# A nanobody against a BTB domain-containing protein from Ciona intestinalis

The starting design was a nanobody set against a largely helical surface of a BTB domain-containing protein from Ciona intestinalis.

Target sequence: MASSKLLSCDGHFDFIMDMLVKQRNNREYCDVTLVAEGQKFPAHRAILAASSKYFHTMFSSQMKEKFEKEIRIKEVTKVAMKQVIAFIYTNKVLLSEENIDEVLHAASLMQVQDLLALVIQYLSDEISPMNCLHYRQLGILYSLNDLISECDRCIWENFDEVSAQEKFLDIDEVEIEKLISSDELVVESEEVVYECLVGWVKHDLETRKQYFPTLFKHLRLQYVEIDYLSKYIRK

Starting binder sequence: QVQLVESGGGLVQAGDSLRLSCAASGRTSSIGRMGWFRQAPGKERERVASIFLSSGATDYADSVKGRFTISRDNAKRTLYLQMNTLKPEDTAVYYCAAATFGYKLYWGQGTQVTVSS

In silico complex, binder last:
């Protein structure tokens, strides 16, 4: 009869990562340096490759970056690189309105999936009327459908405030049609939506005038259904 | 300001190939990322492919991996989408998009691609 036991030690992996953080800070055993906006970030290839498919592919390919001691990452800011490296080594990231765009970009580019999940969570948790148009654009860029839906709800519930922002004029005809055609749109009067549409068309009249008839039809149907339902439900 | 104009759409048969072009003009030096999106009738607009202009790193939707290739010609300021082995499900209006380093998103007017069975 076999009498072996499989024993484990809680906290061993945390201890190893604590030591790797210290070794990185002292530049001990680092075999690569990442460069973002001229700032150097010494690191360990094994750690980068384990946490990022981008680096795994880079270091396992026949590309010259496999052997380079310094690798320039032109698409990533030094602020974002600092947060990505901190996350990889410590499982922690500091996110704010000031860095969220850059960190999202870096996490997506480097395919650091657990970091990307935290960035998406931050975006969802922080949606407000003041940022929902911007976060919606990020959702489109990164194909974050749940984030887009949450932003749309915020826009629908706060349409007066959101539609008055200059950034609203940046959305194109496909996205404005989606927003104004929804039954979830909450406005006090048809004039709000009409004035929004007119302002949007006038912002780029040559391109946008062709969309006015189609978009205008949504305004009428939206208000008729709301008025009918309101009267029907009260009675 | 950035302006995007798509071309190369049309009617093709299933299995055919088609190449879309997107000419970028205006303040193109501020563009960091470009891509292709598509919208089929009654559906939401979806990402097809994107490319980071400085590194050349690409990303594709699962539905087009292995069939579509995004590329660019920086000298001509033109983005391409090579679409091979086209299927009727690829029928859509295809939009070129550009994102600046400030994360402002610009769209083209779209070009129709129709794939008949």
């Amino acid at each position: 009869m076999a009498s072996s036991k499989l024993l484990s030690c809680d906290g061993h992996f945390d201890f190893i990562m604590d030591m790797l953080v210290k070794q990185r800070n002292n530049r001990e055993y680092c075999d690569v340096t990442l460069v973002a906006e001229g700032q150097k970030f010494p690191a360990h290839r094994a750690i980068l490759a384990a946490s990022s498919k981008y680096f795994h592919t880079m270091f396992s390919s026949q590309m010259k970056e496999k052997f380079e001691k310094e690798i320039r990452i032109k698409e990533v800011t030094k602020v974002a690189m600092k947060q990505v490296i901190a996350f990889i080594y410590t499982n922690k990231v500091l996110l704010s309105e000031e860095n969220i765009d850059e960190v999202l970009h870096a996490a997506s580019l480097m395919q650091v999936q657990d970091l990307l999940a935290l960035v998406i969570q931050y975006l969802s948790d922080e949606i407000s009327p003041m940022n929902c148009l911007h976060y919606r654009q990020l959702g489109i860029l990164y194909s974050l459908n749940d984030l887009i839906s949450e932003c749309d709800r915020c826009i629908w519930e706060n349409f007066d405030e959101v539609s008055a922002q200059e950034k609203f004029l940046d959305i194109d005809e496909v996205e404005i049609e989606k927003l104004i055609s929804s039954d979830e749109l909450v406005v006090e009067s048809e004039e709000v939506v009409y004035e929004c549409l007119v302002g949007w068309v006038k912002h780029d009249l040559e391109t946008r005038k062709q969309y006015f008839p189609t978009l205008f039809k949504h305004l009428r149907l939206q208000y008729v259904e709301i008025d009918y339902l309101s009267k029907y439900i009260r009675k | 300001q950035v302006q995007l104009v798509e071309s190369g759409g049309g009617l093709v048969q299933a299995g055919d190939s088609l190449r879309l072009s997107c000419a970028a003009s205006g303040r193109t030096s501020s563009i960091g990322r470009m891509g292709w999106f598509r919208q089929a009738p009654g559906k939401e607009r979806e990402r097809v492919a994107s490319i980071f202009l400085s590194s050349g790193a690409t990303d594709y939707a699962d539905s087009v991996k292995g069939r579509f290739t995004i590329s660019r010609d920086n000298a001509k300021r033109t983005l391409y989408l090579q679409m091979n082995t086209l299927k009727p499900e690829d029928t859509a209006v295809y939009y070129c998009a550009a994102a600046t380093f400030g994360y402002k998103l610009y769209w083209g007017q779209g070009t129709q691609v129709t794939v008949s069975s």

All structures and outcomes here were computed, and none was measured in an assay. Numbering is sequential along each chain, not by an antibody scheme.

In the binder's CDR2, Phe52 lay against target Glu75, His105 and Leu109, while Ser54 and Ser55 hydrogen-bonded to Glu75. In CDR3, Tyr103 met target Asp101 and His105, Lys104 paired with target Asp170, and Ala99 and Leu105 together covered target Ile140 and Leu141. The framework also took part: Phe37 and Trp107 touched target Ile140, and Glu44 and Arg45 formed salt bridges.

## Round 1: Phe52 to Tyr, Ser54 to Ile, Tyr103 to Gly

The variant changed binder phenylalanine 52 to tyrosine, serine 54 to isoleucine and tyrosine 103 to glycine; predicted affinity fell far below the start's. No reliable pose emerged. Isoleucine cannot keep serine's side-chain hydrogen bond to target Glu75, and glycine removes an entire contacting ring, so either may have contributed.

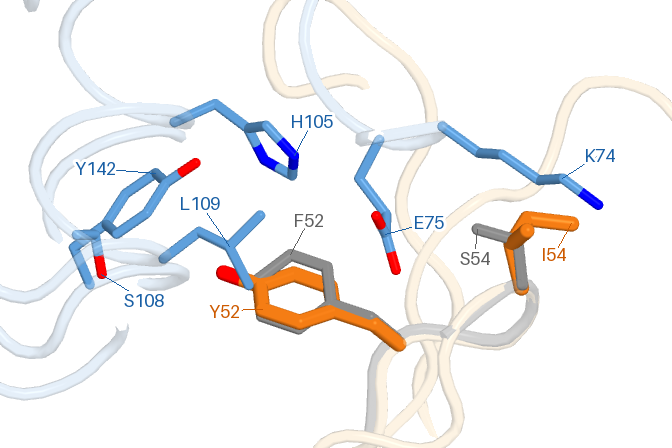
Binder Tyr52 and Ile54 overlaid on the earlier pose near target Glu75 and His105, with old side chains gray, new ones orange and target residues blue. The close-ups each come from a single predicted structure, whose polar contacts are dashed; the text follows the consensus of the predictions, so the two can differ.

## Round 2: Ser54 to Asn, Tyr103 to Met, Lys104 to Tyr

Following mutation of serine 54 to asparagine, tyrosine 103 to methionine and lysine 104 to tyrosine, predicted binding was greatly reduced. The binder's placement became uncertain. It had given up a ring against target His105 and a charge facing Asp170, but the individual costs were inseparable.

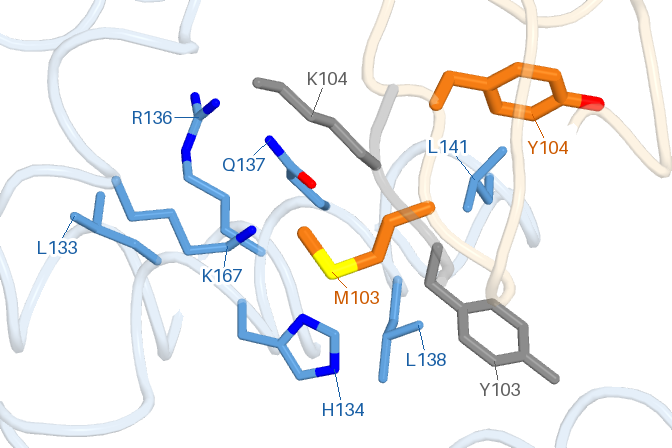
Binder Met103 and Tyr104 overlaid on the earlier pose near target His134 and Gln137.

## Round 3: Phe52 to Trp, Lys104 to Thr, Leu105 to Val

When the binder changed phenylalanine 52 to tryptophan, lysine 104 to threonine and leucine 105 to valine, predicted binding went down sharply. No dependable complex resulted. Tryptophan may have crowded target Leu109, or the shorter valine fallen short of Ile140.

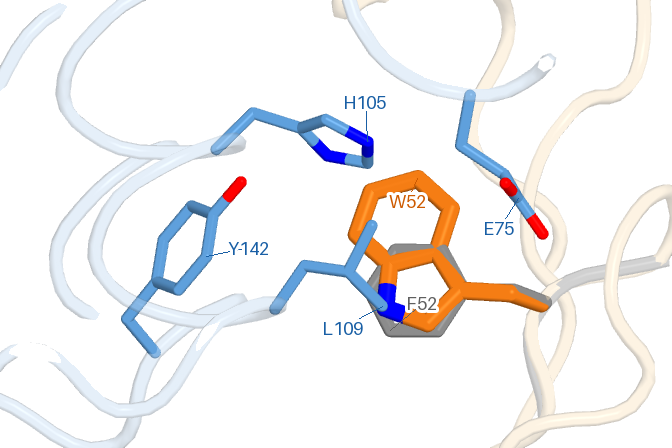
Binder Trp52 overlaid on the earlier pose near target His105 and Leu109.

## Round 4: Phe52 to His, Leu105 to Tyr

This variant changed phenylalanine 52 to histidine and leucine 105 to tyrosine; computed affinity decreased greatly against the incumbent, still the starting design. Its pose was unresolved. Both mutations brought polar groups toward target leucines, a plausible mismatch.

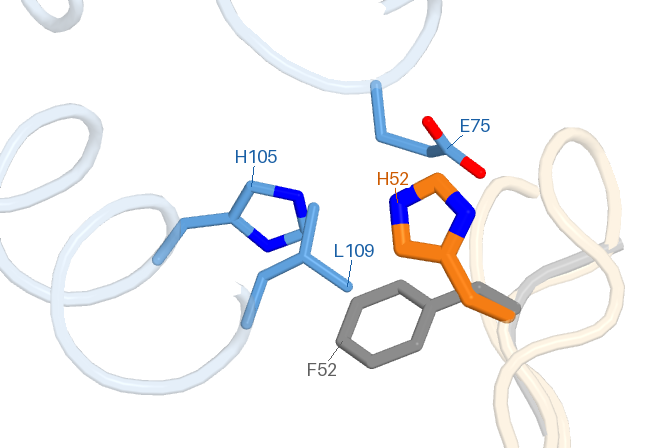
Binder His52 overlaid on the earlier pose near target Glu75, His105 and Leu109.

## Round 5: Ser29 to Asp, Gly32 to Lys, Arg33 to Ile

Following mutation of serine 29 to aspartate, glycine 32 to lysine and arginine 33 to isoleucine in CDR1, predicted binding was enhanced, and all three were carried forward.

Arg33 had only grazed target Leu141 and Tyr142, whereas Ile33 settled against both and against His105. Binder Tyr103 also gained contact with Leu141 and Tyr142. Asp29 and Lys32 made no persistent contact. Replacing a charge with hydrocarbon beside this nonpolar patch was the likeliest benefit, although no variant isolated it.

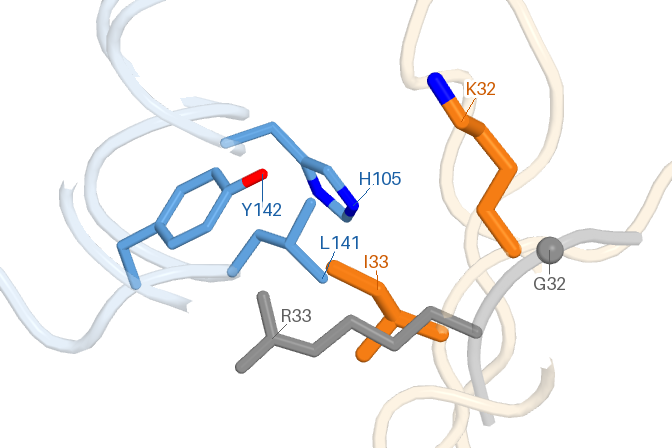
Binder mutations to Ile33 and Lys32, with target His105, Leu141 and Tyr142.

## Round 6: Ile33 to Pro, Ser54 to Ile

When the binder changed isoleucine 33 to proline and serine 54 to isoleucine, predicted binding dropped far below the new incumbent's. The pose was unreliable. Proline may have distorted the backbone by target Leu141, and isoleucine may have been unwelcome beside charged Glu75.

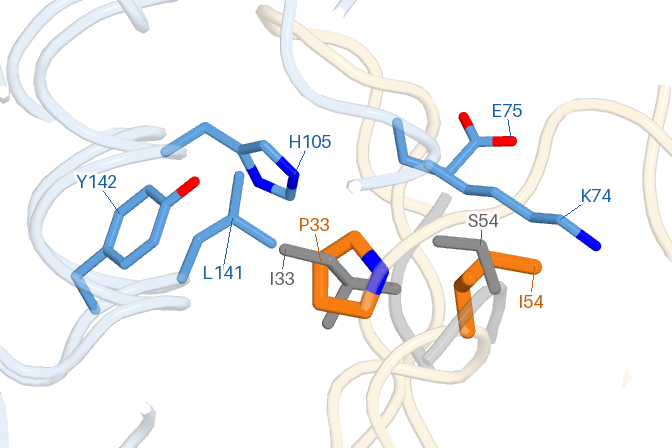
Binder mutations to Ile54 and Pro33, with target Glu75, Leu141 and Tyr142.

## Round 7: Phe52 to Tyr, Ser55 to Tyr, Leu105 to Glu

The variant changed phenylalanine 52 to tyrosine, serine 55 to tyrosine and leucine 105 to glutamate; modelled affinity decreased steeply. It could not be placed with confidence. Possible costs included a charge against target Ile140 and a bulky ring where serine had hydrogen-bonded to Glu75.

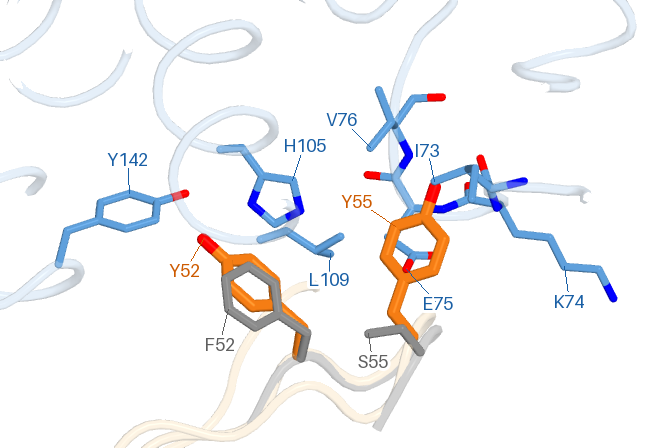
Binder Tyr52 and Tyr55 overlaid on the earlier pose near target Glu75 and Leu109.

## Round 8: Ile33 to Leu, Lys104 to Leu, Leu105 to Trp

Following mutation of isoleucine 33 to leucine, lysine 104 to leucine and leucine 105 to tryptophan, predicted binding was much reduced. No trustworthy pose remained. Hydrophobicity alone seemed insufficient: the mutations reshaped the side chains facing target Ile140 and Leu141 and removed the charge paired with Asp170.

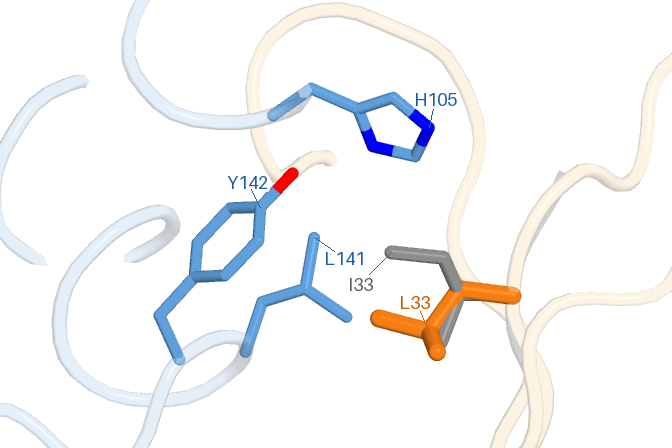
Binder Leu33 overlaid on the earlier pose near target His105, Leu141 and Tyr142.

## Round 9: Ile33 to Asn, Tyr103 to Trp, Leu105 to Ser

When the binder changed isoleucine 33 to asparagine, tyrosine 103 to tryptophan and leucine 105 to serine, expected binding went far down. The geometry was uncertain, but small polar residues probably suited target Ile140 and Leu141 poorly. Tryptophan may also have disturbed the hydrogen bond to the target's Asp101 backbone.

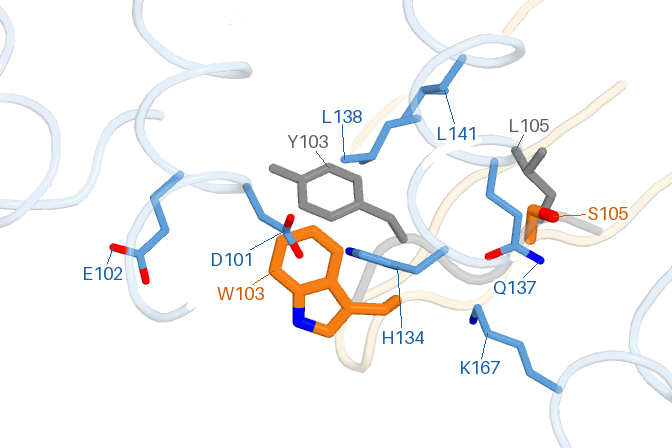
Binder Trp103 and Ser105 overlaid on the earlier pose near target Asp101 and Leu141.

## Round 10: Ile33 to Val, Tyr103 to His, Lys104 to Arg

This variant changed isoleucine 33 to valine, tyrosine 103 to histidine and lysine 104 to arginine; predicted affinity decreased greatly. Even these fairly conservative mutations left no convincing pose. The smaller valine and histidine may have covered target Leu141 and Tyr142 less well.

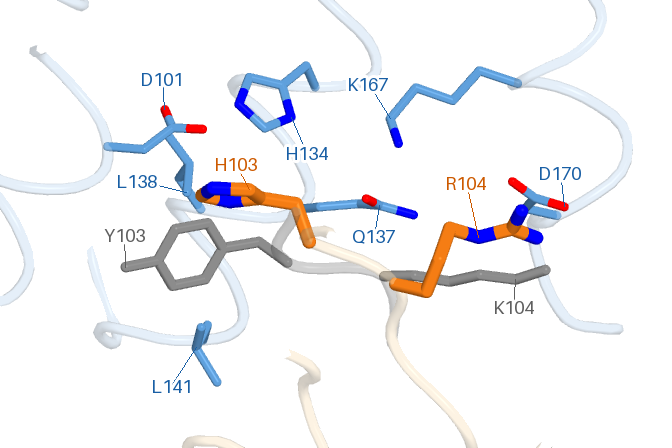
Binder His103 and Arg104 overlaid on the earlier pose near target Asp101, Leu138 and Asp170.

## Round 11: Ile33 to Tyr, Ser55 to Lys, Tyr103 to Met

Following mutation of isoleucine 33 to tyrosine, serine 55 to lysine and tyrosine 103 to methionine, computed binding was severely reduced. The placement was doubtful. Any attraction between lysine and target Glu75 may have been outweighed by a poorer fit around Leu141 and Tyr142.

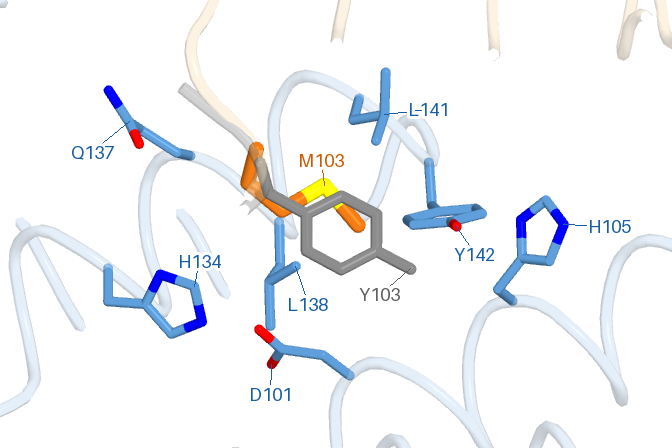
Binder mutation to Met103, with target Asp101, His134 and Leu138.

## Round 12: Ala57 to Ile, Ala99 to Leu

When the binder changed alanine 57 to isoleucine and alanine 99 to leucine, predicted binding went up, and this variant became the incumbent.

Ala57 had lacked a steady partner, but Ile57 reached target Tyr54. Leu99 kept alanine's contact with target Leu141 and added Tyr142. Binder Phe37 and Leu105 gained contact with Leu141, while Tyr103 withdrew from Leu141 and Tyr142. The larger aliphatic side chains probably filled spare room, though their separate contributions were unknown.

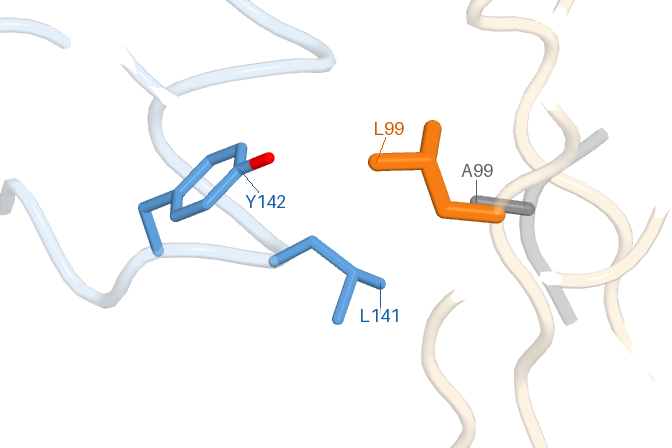
Binder mutation to Leu99, with target Leu141 and Tyr142.

## Round 13: Ile33 to Pro, Ser54 to Ile

The mutations isoleucine 33 to proline and serine 54 to isoleucine recurred on the new incumbent; predicted affinity decreased sharply, again without a credible pose. Binder Ser54 had been hydrogen-bonding to target Glu75 and Ile33 still met Leu141 and Tyr142, so either site could have suffered.

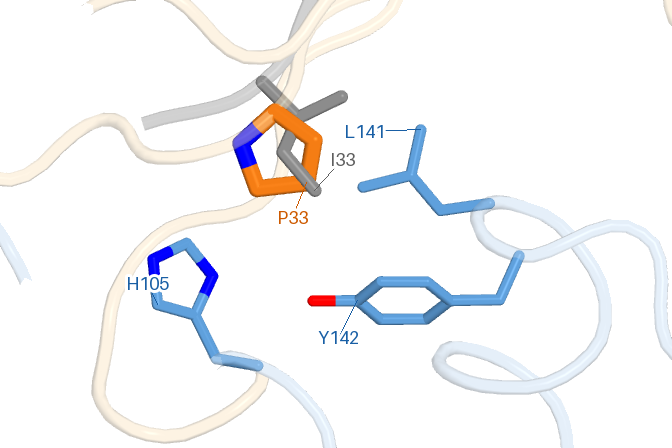
Binder mutation to Pro33, with target His105, Leu141 and Tyr142.

## Round 14: Leu53 to Trp, Phe101 to Ser, Tyr103 to Phe

Following mutation of leucine 53 to tryptophan, phenylalanine 101 to serine and tyrosine 103 to phenylalanine, predicted binding was greatly enhanced, and all three were kept.

Tyr103 had touched target Asp101 and His134 and hydrogen-bonded to the Asp101 backbone. Phe103 lacked that bond but lay against target Asp101, Glu102, His105 and Leu138. Binder Ser101 brushed Glu102, whereas Phe101 had made no lasting contact, and binder Lys32 gained a salt bridge to that glutamate. Trp53 lost leucine's faint contact with target Glu75, and binder Ser54 lost a backbone hydrogen bond there. Reseating around Glu102 may explain the gain, but no single mutation could be credited.

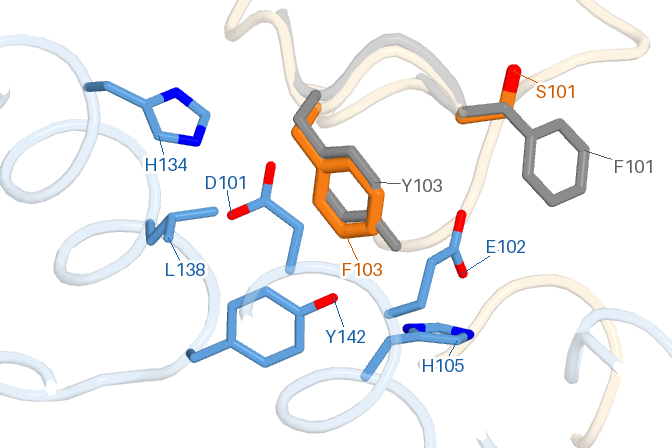
Binder mutations to Phe103 and Ser101, with target Asp101, Glu102, His105 and Leu138.

## Round 15: Lys32 to Arg, Lys104 to Gln

When the binder changed lysine 32 to arginine and lysine 104 to glutamine, predicted binding stayed about level, and the incumbent was retained. Arg32 preserved the salt bridge to target Glu102 and the contact with His105. Gln104 traded the salt bridge with target Asp170 for a hydrogen bond to Gln137, suggesting that this charge pair was replaceable here.

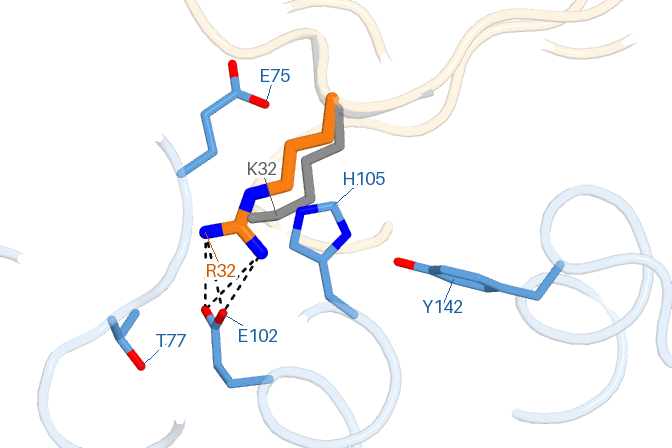
Binder mutation to Arg32, with target Glu102 and His105.

## What the target wanted

The best design came from round 14, retained the mutations of rounds 5 and 12, and was predicted to bind far better than the start, in a confidently modelled pose.

Final binder sequence: QVQLVESGGGLVQAGDSLRLSCAASGRTDSIKIMGWFRQAPGKERERVASIFWSSGITDYADSVKGRFTISRDNAKRTLYLQMNTLKPEDTAVYYCAALTSGFKLYWGQGTQVTVSS

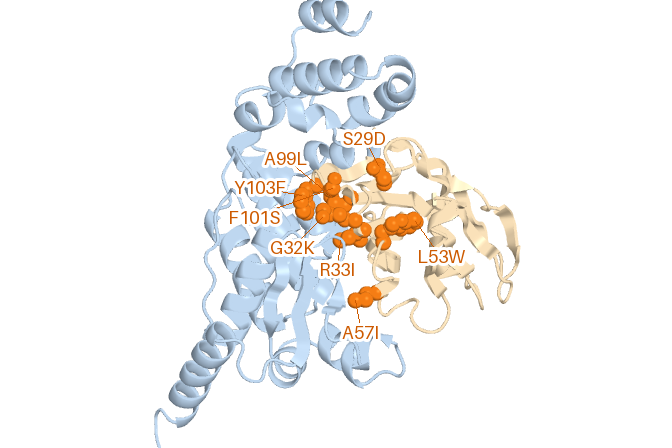
The final complex, with the target pale blue, the binder pale orange and side chains that differ from the start as orange spheres.

The predictions favored nonpolar cover over target Ile140, Leu141 and Tyr142, supplied by binder Ile33, Leu99 and Leu105 alongside Phe37 and Trp107. They also favored phenylalanines at binder positions 52 and 103 against target His105, and an aliphatic residue at 57 reaching target Tyr54.

Around that core, the favored binder had a positive side chain at 32 for target Glu102, small serines at 54 and 55 near target Glu75, and lysine or glutamine at 104. Its framework salt bridges, Glu44 to target Lys178 and Arg45 to target Asp172 and Glu175, persisted but were never tested.

The predictions disfavored variants that replaced binder Ile33, Phe52, Ser54, Ser55 or Leu105, even with similar residues, or put glycine, methionine, histidine or tryptophan at 103. Because mutations always came in groups, these cautions apply most firmly to the combinations tried.